Replacements in a nanobody against a DUF4180 domain-containing protein

The target is a DUF4180 domain-containing protein from Treponemataceae.

Target sequence: METREFNIQGIRILEILDEDLILNGPQDLLDIVSDYSIKRIVFRKEQITGDFFDLSTGLAGEILQKASNYKLYIGIVGDFENLESKSLRDFIWESNQTRQIVFKKTVKEVLRAFVK

Starting nanobody (VHH), numbered sequentially along the chain: QVQLQESGGGLVQAGGSLRLSCAASGSTSSLFQMGWYRQAPGKLRELVAAIFRNGDTVYADSVKGRFTISRDNAKNTVYLQMNSLKAEDTAVYYCNAIRFTRDGVEFYWGQGTQVTVSS

A model of the two together, with the target as the first chain:
Amino acid sequence: METREFNIQGIRILEILDEDLILNGPQDLLDIVSDYSIKRIVFRKEQITGDFFDLSTGLAGEILQKASNYKLYIGIVGDFENLESKSLRDFIWESNQTRQIVFKKTVKEVLRAFVK
Amino acid sequence: QVQLQESGGGLVQAGGSLRLSCAASGSTSSLFQMGWYRQAPGKLRELVAAIFRNGDTVYADSVKGRFTISRDNAKNTVYLQMNSLKAEDTAVYYCNAIRFTRDGVEFYWGQGTQVTVSS
């Protein structure tokens, strides 16, 4: 799997570069964490199954449950401006207040959230 | 801390109805969402329905049109009205709540209540 690692002030962060990777569930997240021994992971929006962004599937909740339990930090890079679901917009806004699970336009913005 | 207590489960004939209740106590004013998950034997836990702080609701496709989630804010209680019950609805039903804090996302779970649908 193609990746890039950052080390910023001693904080290790893994960016997933593999364009063919799709995160389909919480086990996929845990497998990456175990394989790389890094707890801060950056994904692009296109590397996340669309079911994540449909709150009725419950998938976002299951992934965030694992992040909470294992103290993981997840950044998702993409365009989140024109989402039709108000509940999804509210979820993203609330999540961005945590610095643990963040949705940003750029990798740089995610890295900044993870190290503050 | 938030504690969740489910009630209302039981045995019901196919085509019947049940109403589940989940009372939340503790620091409940900042909950982002409350909802119901279920788990049948040998199956993964699945979302059934959720109600968000703004009042919006979501439902799993398998229960749309049959189940209704609602909330009484004065009692910090959510309800799941389950109509036209089917054998496939047999499961342990768990109440769930989500809160976002500066330290991350917090999840709260009830102990579960059994719903059994017989034919």

All structures and binding changes described here are computed predictions, not experimental observations.

Round 1. Consider F100W, which is predicted to worsen binding. In the parent sequence, F100 of CDR3 rests against the target's helical residues L64, F91, E94, S95 and T98. Tryptophan reaches the same residues, but a salt bridge between framework R45 and the target's E62 disappears. The larger ring may shift the binder while finding nothing new to touch. F100 stays.

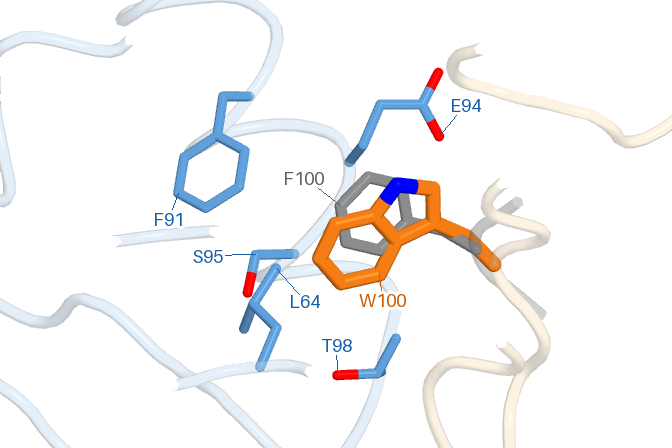
F100W beside target L64, F91, E94, S95 and T98, with the old side chain in gray, the new one in orange and target residues in blue. Dashes in these pictures mark polar contacts in a single prediction; the description keeps to bonds found in a majority of the models.

Round 2. Next to the parent sequence, the F100L variant is predicted to bind much worse. The model cannot place it reliably on the target, so there are no new contacts to compare. Leucine is hydrophobic too, but it lacks the flat ring that spans the surface around target L64 and F91. Together with round 1, this suggests that size and shape matter here as well as hydrophobicity. F100 is retained.

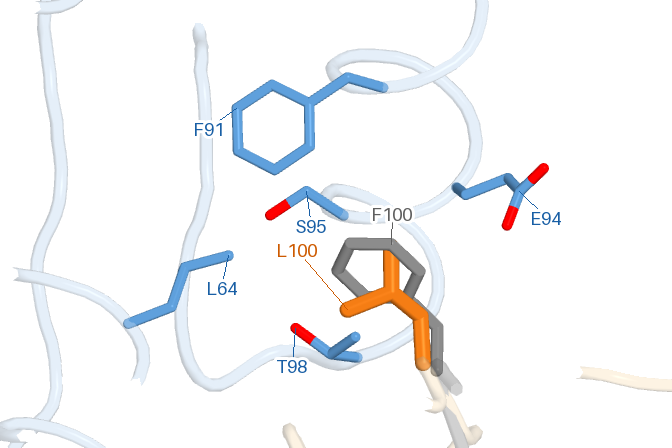
F100L with target L64, F91, E94, S95 and T98.

Round 3. Under F107I, the predicted affinity moves upward. F107 in CDR3 lies along a target helix, touching G61, L64, Q65 and S68, whereas isoleucine touches only L64 and Q65. A compact, branched side chain may sit more comfortably against this helix, although the shorter reach does not itself explain the gain. F107I enters the parent sequence.

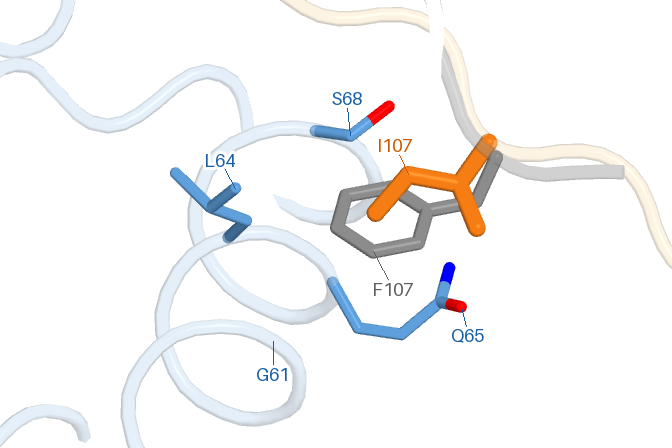
F107I with target G61, L64, Q65 and S68.

Round 4. Consider T101I/I107K, which is expected to weaken binding severely. In the parent, CDR3 residue T101 only grazes the target's T98, while I107 presses against target L64 and Q65. The variant has no dependable modelled position. A charged lysine beside the hydrophobic L64 is a plausible cause, but the effect of T101I cannot be separated from it. Neither replacement is kept.

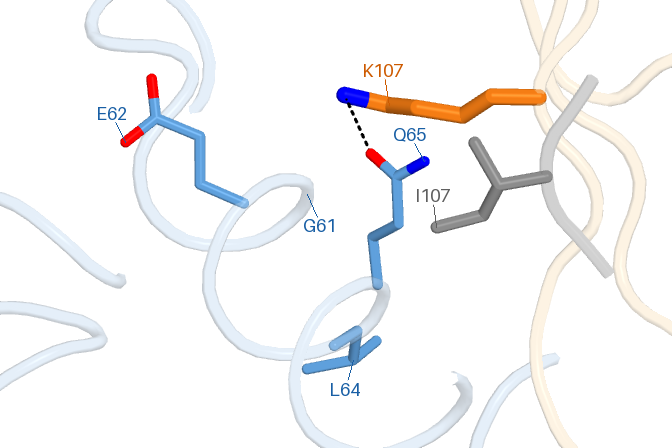
I107K with target G61, E62, L64 and Q65.

Round 5. Compared with the parent sequence, the F32M variant has far weaker predicted binding. F32 in CDR1 lies against the target's D90, F91 and E94, and methionine meets the same residues. The bridge from binder R45 to target E62 is lost. A flexible chain may support this patch less firmly than a ring in this setting, though the local contacts show no clear cause. The parent is unchanged.

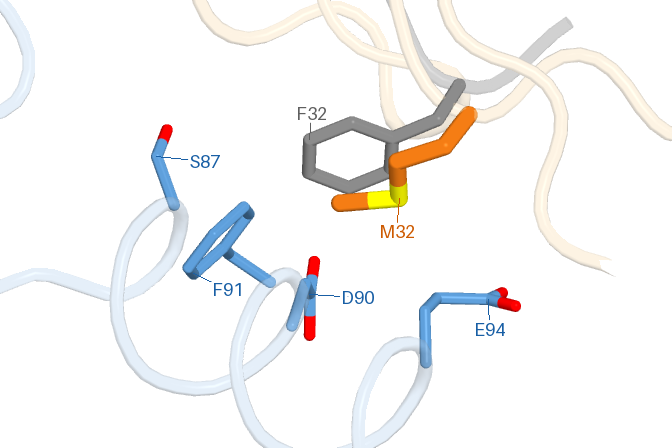
F32M with target S87, D90, F91 and E94.

Round 6. Under D56V/Y59W, the computed affinity falls sharply. D56 in CDR2 forms a hydrogen bond with the target's S87, which valine cannot make with its side chain and now scarcely reaches. At binder position 59, tyrosine and tryptophan both just brush target S56. The binder's R45 again loses its bridge to target E62. The missing hydrogen bond is a reasonable suspect, but neither replacement is tested alone. Both are dropped.

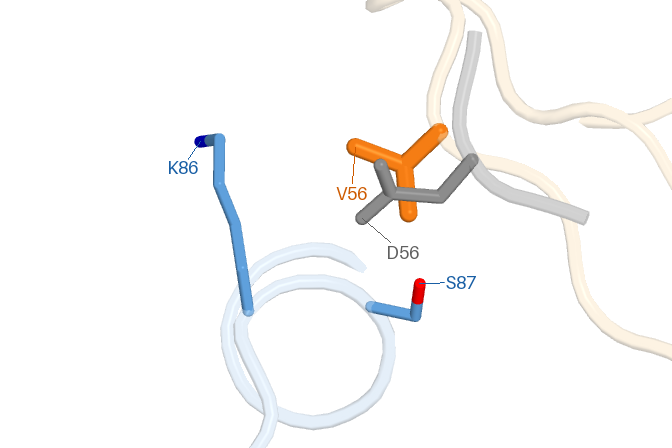
D56V with target K86 and S87.

Round 7. Consider F100K/D103T, which the model expects to bind far less well. No trustworthy arrangement of the complex emerges. Of these CDR3 residues, D103 is at the margin in the parent, hardly meeting the target's Q100, while F100 covers the patch around target L64 and F91. Trading that ring for a charge probably accounts for much of the loss, given that even leucine fares badly there, but D103T may contribute. The parent stands.

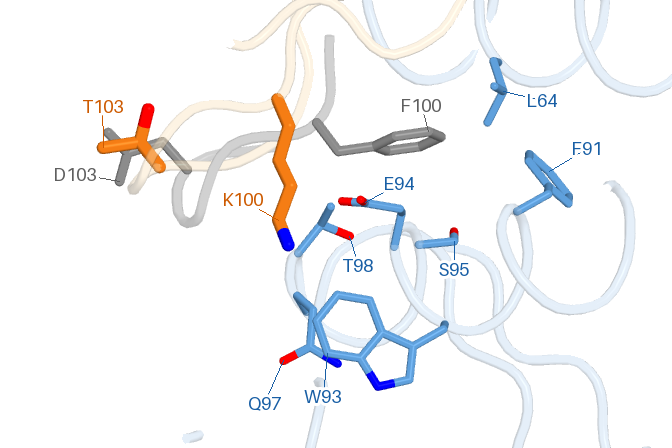
F100K/D103T laid onto the parent's pose, with target L64, F91, W93, E94, S95, Q97 and T98.

Round 8. Next to the parent sequence, F100Y/V105Y is predicted to be a much poorer binder. In the parent, CDR3 residue V105 touches target L64, and its backbone forms hydrogen bonds with target S68 and Q100. The variant cannot be positioned with confidence. Tyrosine at 105 may crowd this close approach, and tyrosine at 100 adds a hydroxyl to a ring that sits against partly hydrophobic surface. Either could be responsible, and neither is carried forward.

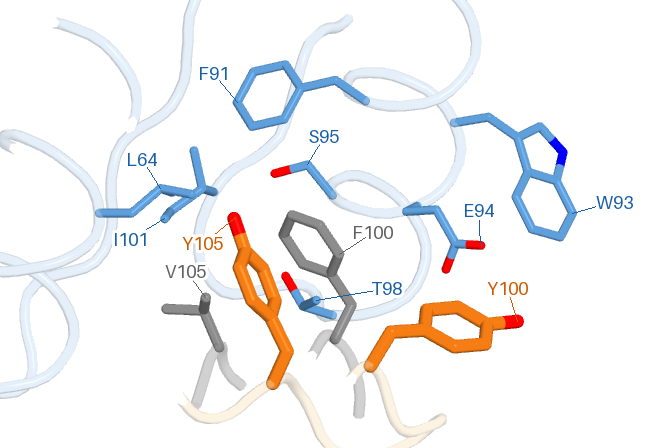
F100Y/V105Y laid onto the parent's pose, with target L64, F91, W93, E94, S95, T98 and I101.

Round 9. Under F32M/I98W, the modelled affinity rises. I98 in CDR3 touches only the target's L64, but tryptophan extends to G61 and F91 as well. M32 keeps target F91 and E94 and gives up D90. Elsewhere, binder N54, D56 and V105 gain packing against target D90, K86 and T98, respectively.

Since F32M alone does badly on the same parent, I98W is what reverses the prediction. Its broad ring plausibly fills space between target L64 and F91, and methionine may leave room for it. I98W is not tested alone, so whether M32 helps or is merely tolerated remains open. Both join the parent sequence.

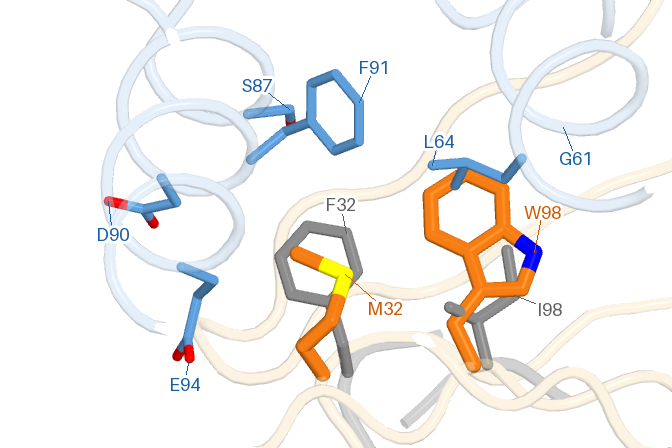
F32M/I98W with target G61, L64, S87, D90, F91 and E94.

Round 10. Consider V58G, which is predicted to reduce binding greatly. V58 in CDR2 sits against the target's L55 and S56, and glycine leaves only a faint contact with S56. Binder N54 also loses its hydrogen bond and packing with target D90, and binder D56 no longer rests on target K86. Removing the valine side chain probably both uncovers L55 and loosens CDR2. V58 stays.

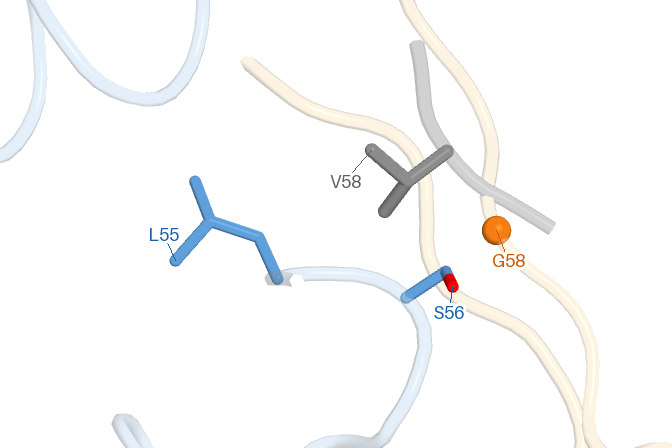
V58G with target L55 and S56.

Round 11. Relative to the parent sequence, the R53Y/I107M variant is expected to bind much more weakly. Its placement on the target is uncertain. Tyrosine cannot reproduce the salt bridge between R53 in CDR2 and the target's E94, and methionine puts a flexible chain where isoleucine meets target L64 and Q65. The lost charge pair is a likely contributor, but this round does not isolate it. Both replacements are discarded.

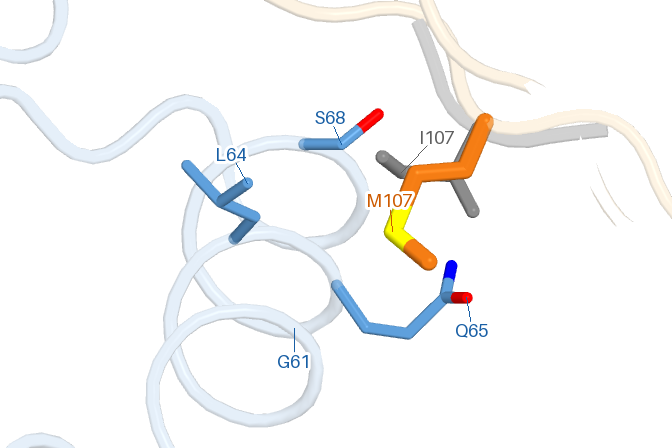
I107M laid onto the parent's pose, with target G61, L64, Q65 and S68.

Round 12. Under G104N/I107Y, the predicted affinity drops steeply. Again the model finds no convincing complex. In the parent, G104 of CDR3 skims the target's T98 and Q100, and asparagine could crowd that spot or restrict the loop's turn. Tyrosine returns a ring to binder position 107, where isoleucine is already preferred to phenylalanine. The two effects cannot be separated, and the parent is retained.

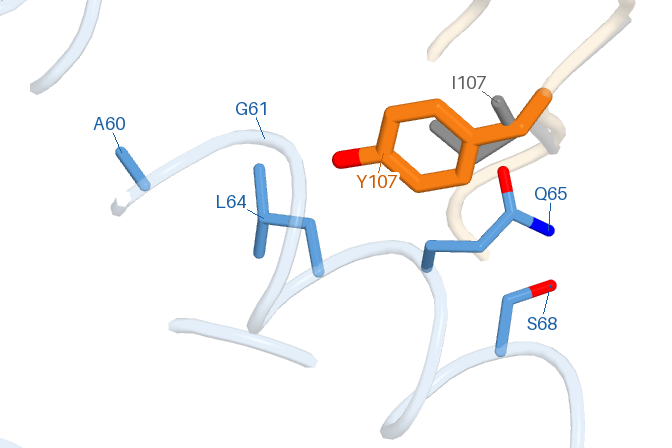
I107Y with target A60, G61, L64, Q65 and S68.

Round 13. Consider M34V/N54S, which is predicted to improve binding. Position 34 in CDR1 makes no consistent contact with the target as either methionine or valine. In CDR2, serine keeps the hydrogen bond that N54 makes to target D90 but loses the accompanying packing. A short hydroxyl side chain may suit that acidic partner, or valine may help shape the binder from within. The contacts do not settle which matters, and both replacements enter the parent sequence.

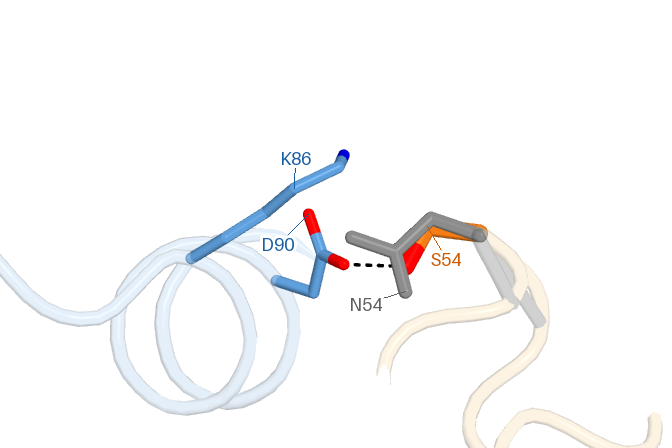
N54S with target K86 and D90.

Round 14. Next to the parent sequence, W98Y/F100Y has much weaker computed binding. Y98 retains target L64 but loses G61 and F91. Y100 retains target E94, S95 and T98 but loses L64 and F91. CDR2 shifts its contacts too: F52 gains target D90 and F91, R53 trades its salt bridge with target E94 for a backbone hydrogen bond, and D56 loses its hydrogen bonds to target S87. The paired tyrosines appear to cover the hydrophobic center poorly, though their separate effects are unknown. W98 and F100 stay.

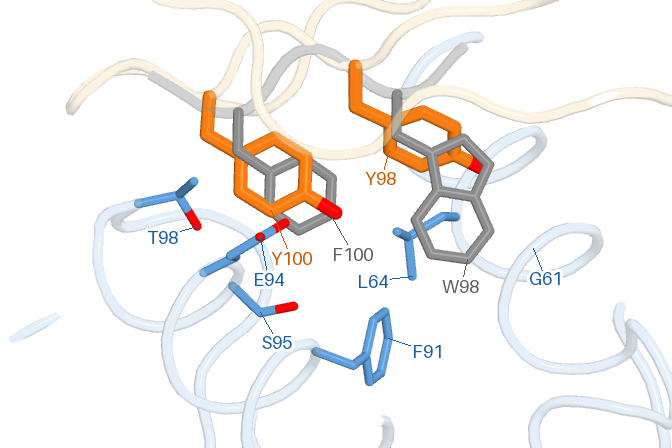
W98Y/F100Y with target G61, L64, F91, E94, S95 and T98.

Round 15. Under D103G, the predicted affinity barely moves. Neither residue at this CDR3 position holds a steady contact with the target, which fits the neutral result. Elsewhere, binder D56 loses a hydrogen bond to target S87 and comes near the like-charged target D90, at no evident net cost. That particular bond may therefore be dispensable. The parent keeps D103.

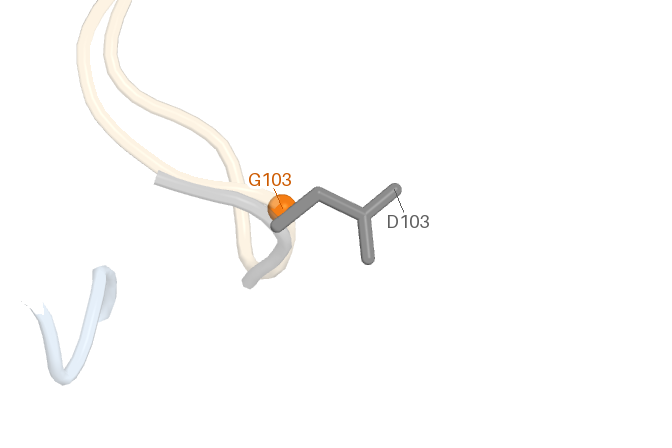
D103G, with no target residue close enough to be drawn.

Round 16. Consider Y59F/E106D, which is expected to leave binding about the same. Position 59 in CDR2 only brushes target S56, and position 106 in CDR3 only brushes target S68, both before and after. Removing a hydroxyl and shortening an acidic side chain seem to matter little at these edges. Neither replacement is adopted.

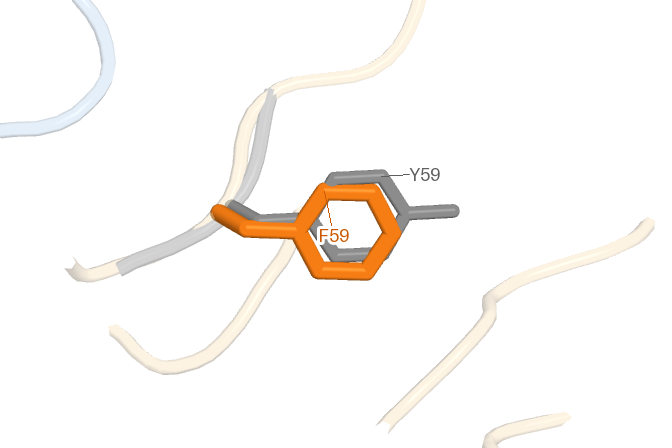
Y59F, with no target residue close enough to be drawn.

The best design overall is the one from round 13, carrying F32M/M34V/N54S/I98W/F107I. It is predicted to bind far better than the starting nanobody, and its interface is modelled with confidence.

Final sequence: QVQLQESGGGLVQAGGSLRLSCAASGSTSSLMQVGWYRQAPGKLRELVAAIFRSGDTVYADSVKGRFTISRDNAKNTVYLQMNSLKAEDTAVYYCNAWRFTRDGVEIYWGQGTQVTVSS

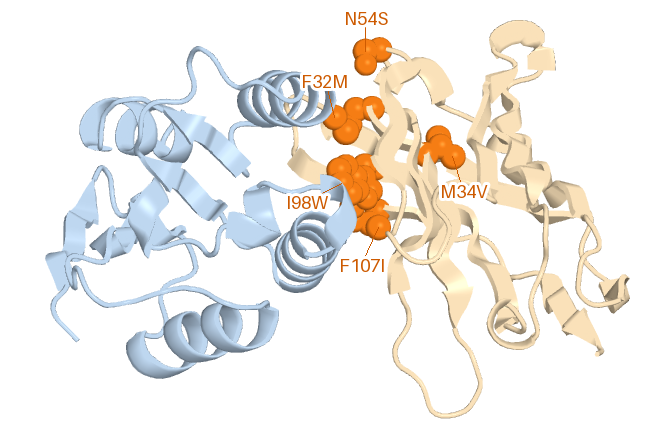
The whole final complex, with the target in pale blue, the binder in pale orange and the side chains that differ from the start as orange spheres.

The predictions favor a binder that covers the target's L64 and F91 with well-fitted hydrophobic side chains from CDR3. That means phenylalanine at binder position 100, tryptophan at 98 alongside methionine at 32, and the compact isoleucine at 107. Binder V105 adds packing and backbone hydrogen bonds to target S68 and Q100, while framework W109 forms a hydrogen bond with target Q65.

In CDR2, the favored design pairs polar side chains with the neighboring target helix: R53 with target E94, S54 with target D90, and D56 with target K86 and S87. Binder V58 and F52 cover target L55. Peripheral binder positions 59, 103 and 106 tolerate D103G and Y59F/E106D without predicted gain.

The predictions argue against replacing the binder's F100, stripping the side chain from V58, or introducing M32 without W98. They also disfavor variants with lysine, methionine or tyrosine at 107, tyrosine at 98 or 105, or no charge at 53 or 56, although each of those is seen only together with another replacement.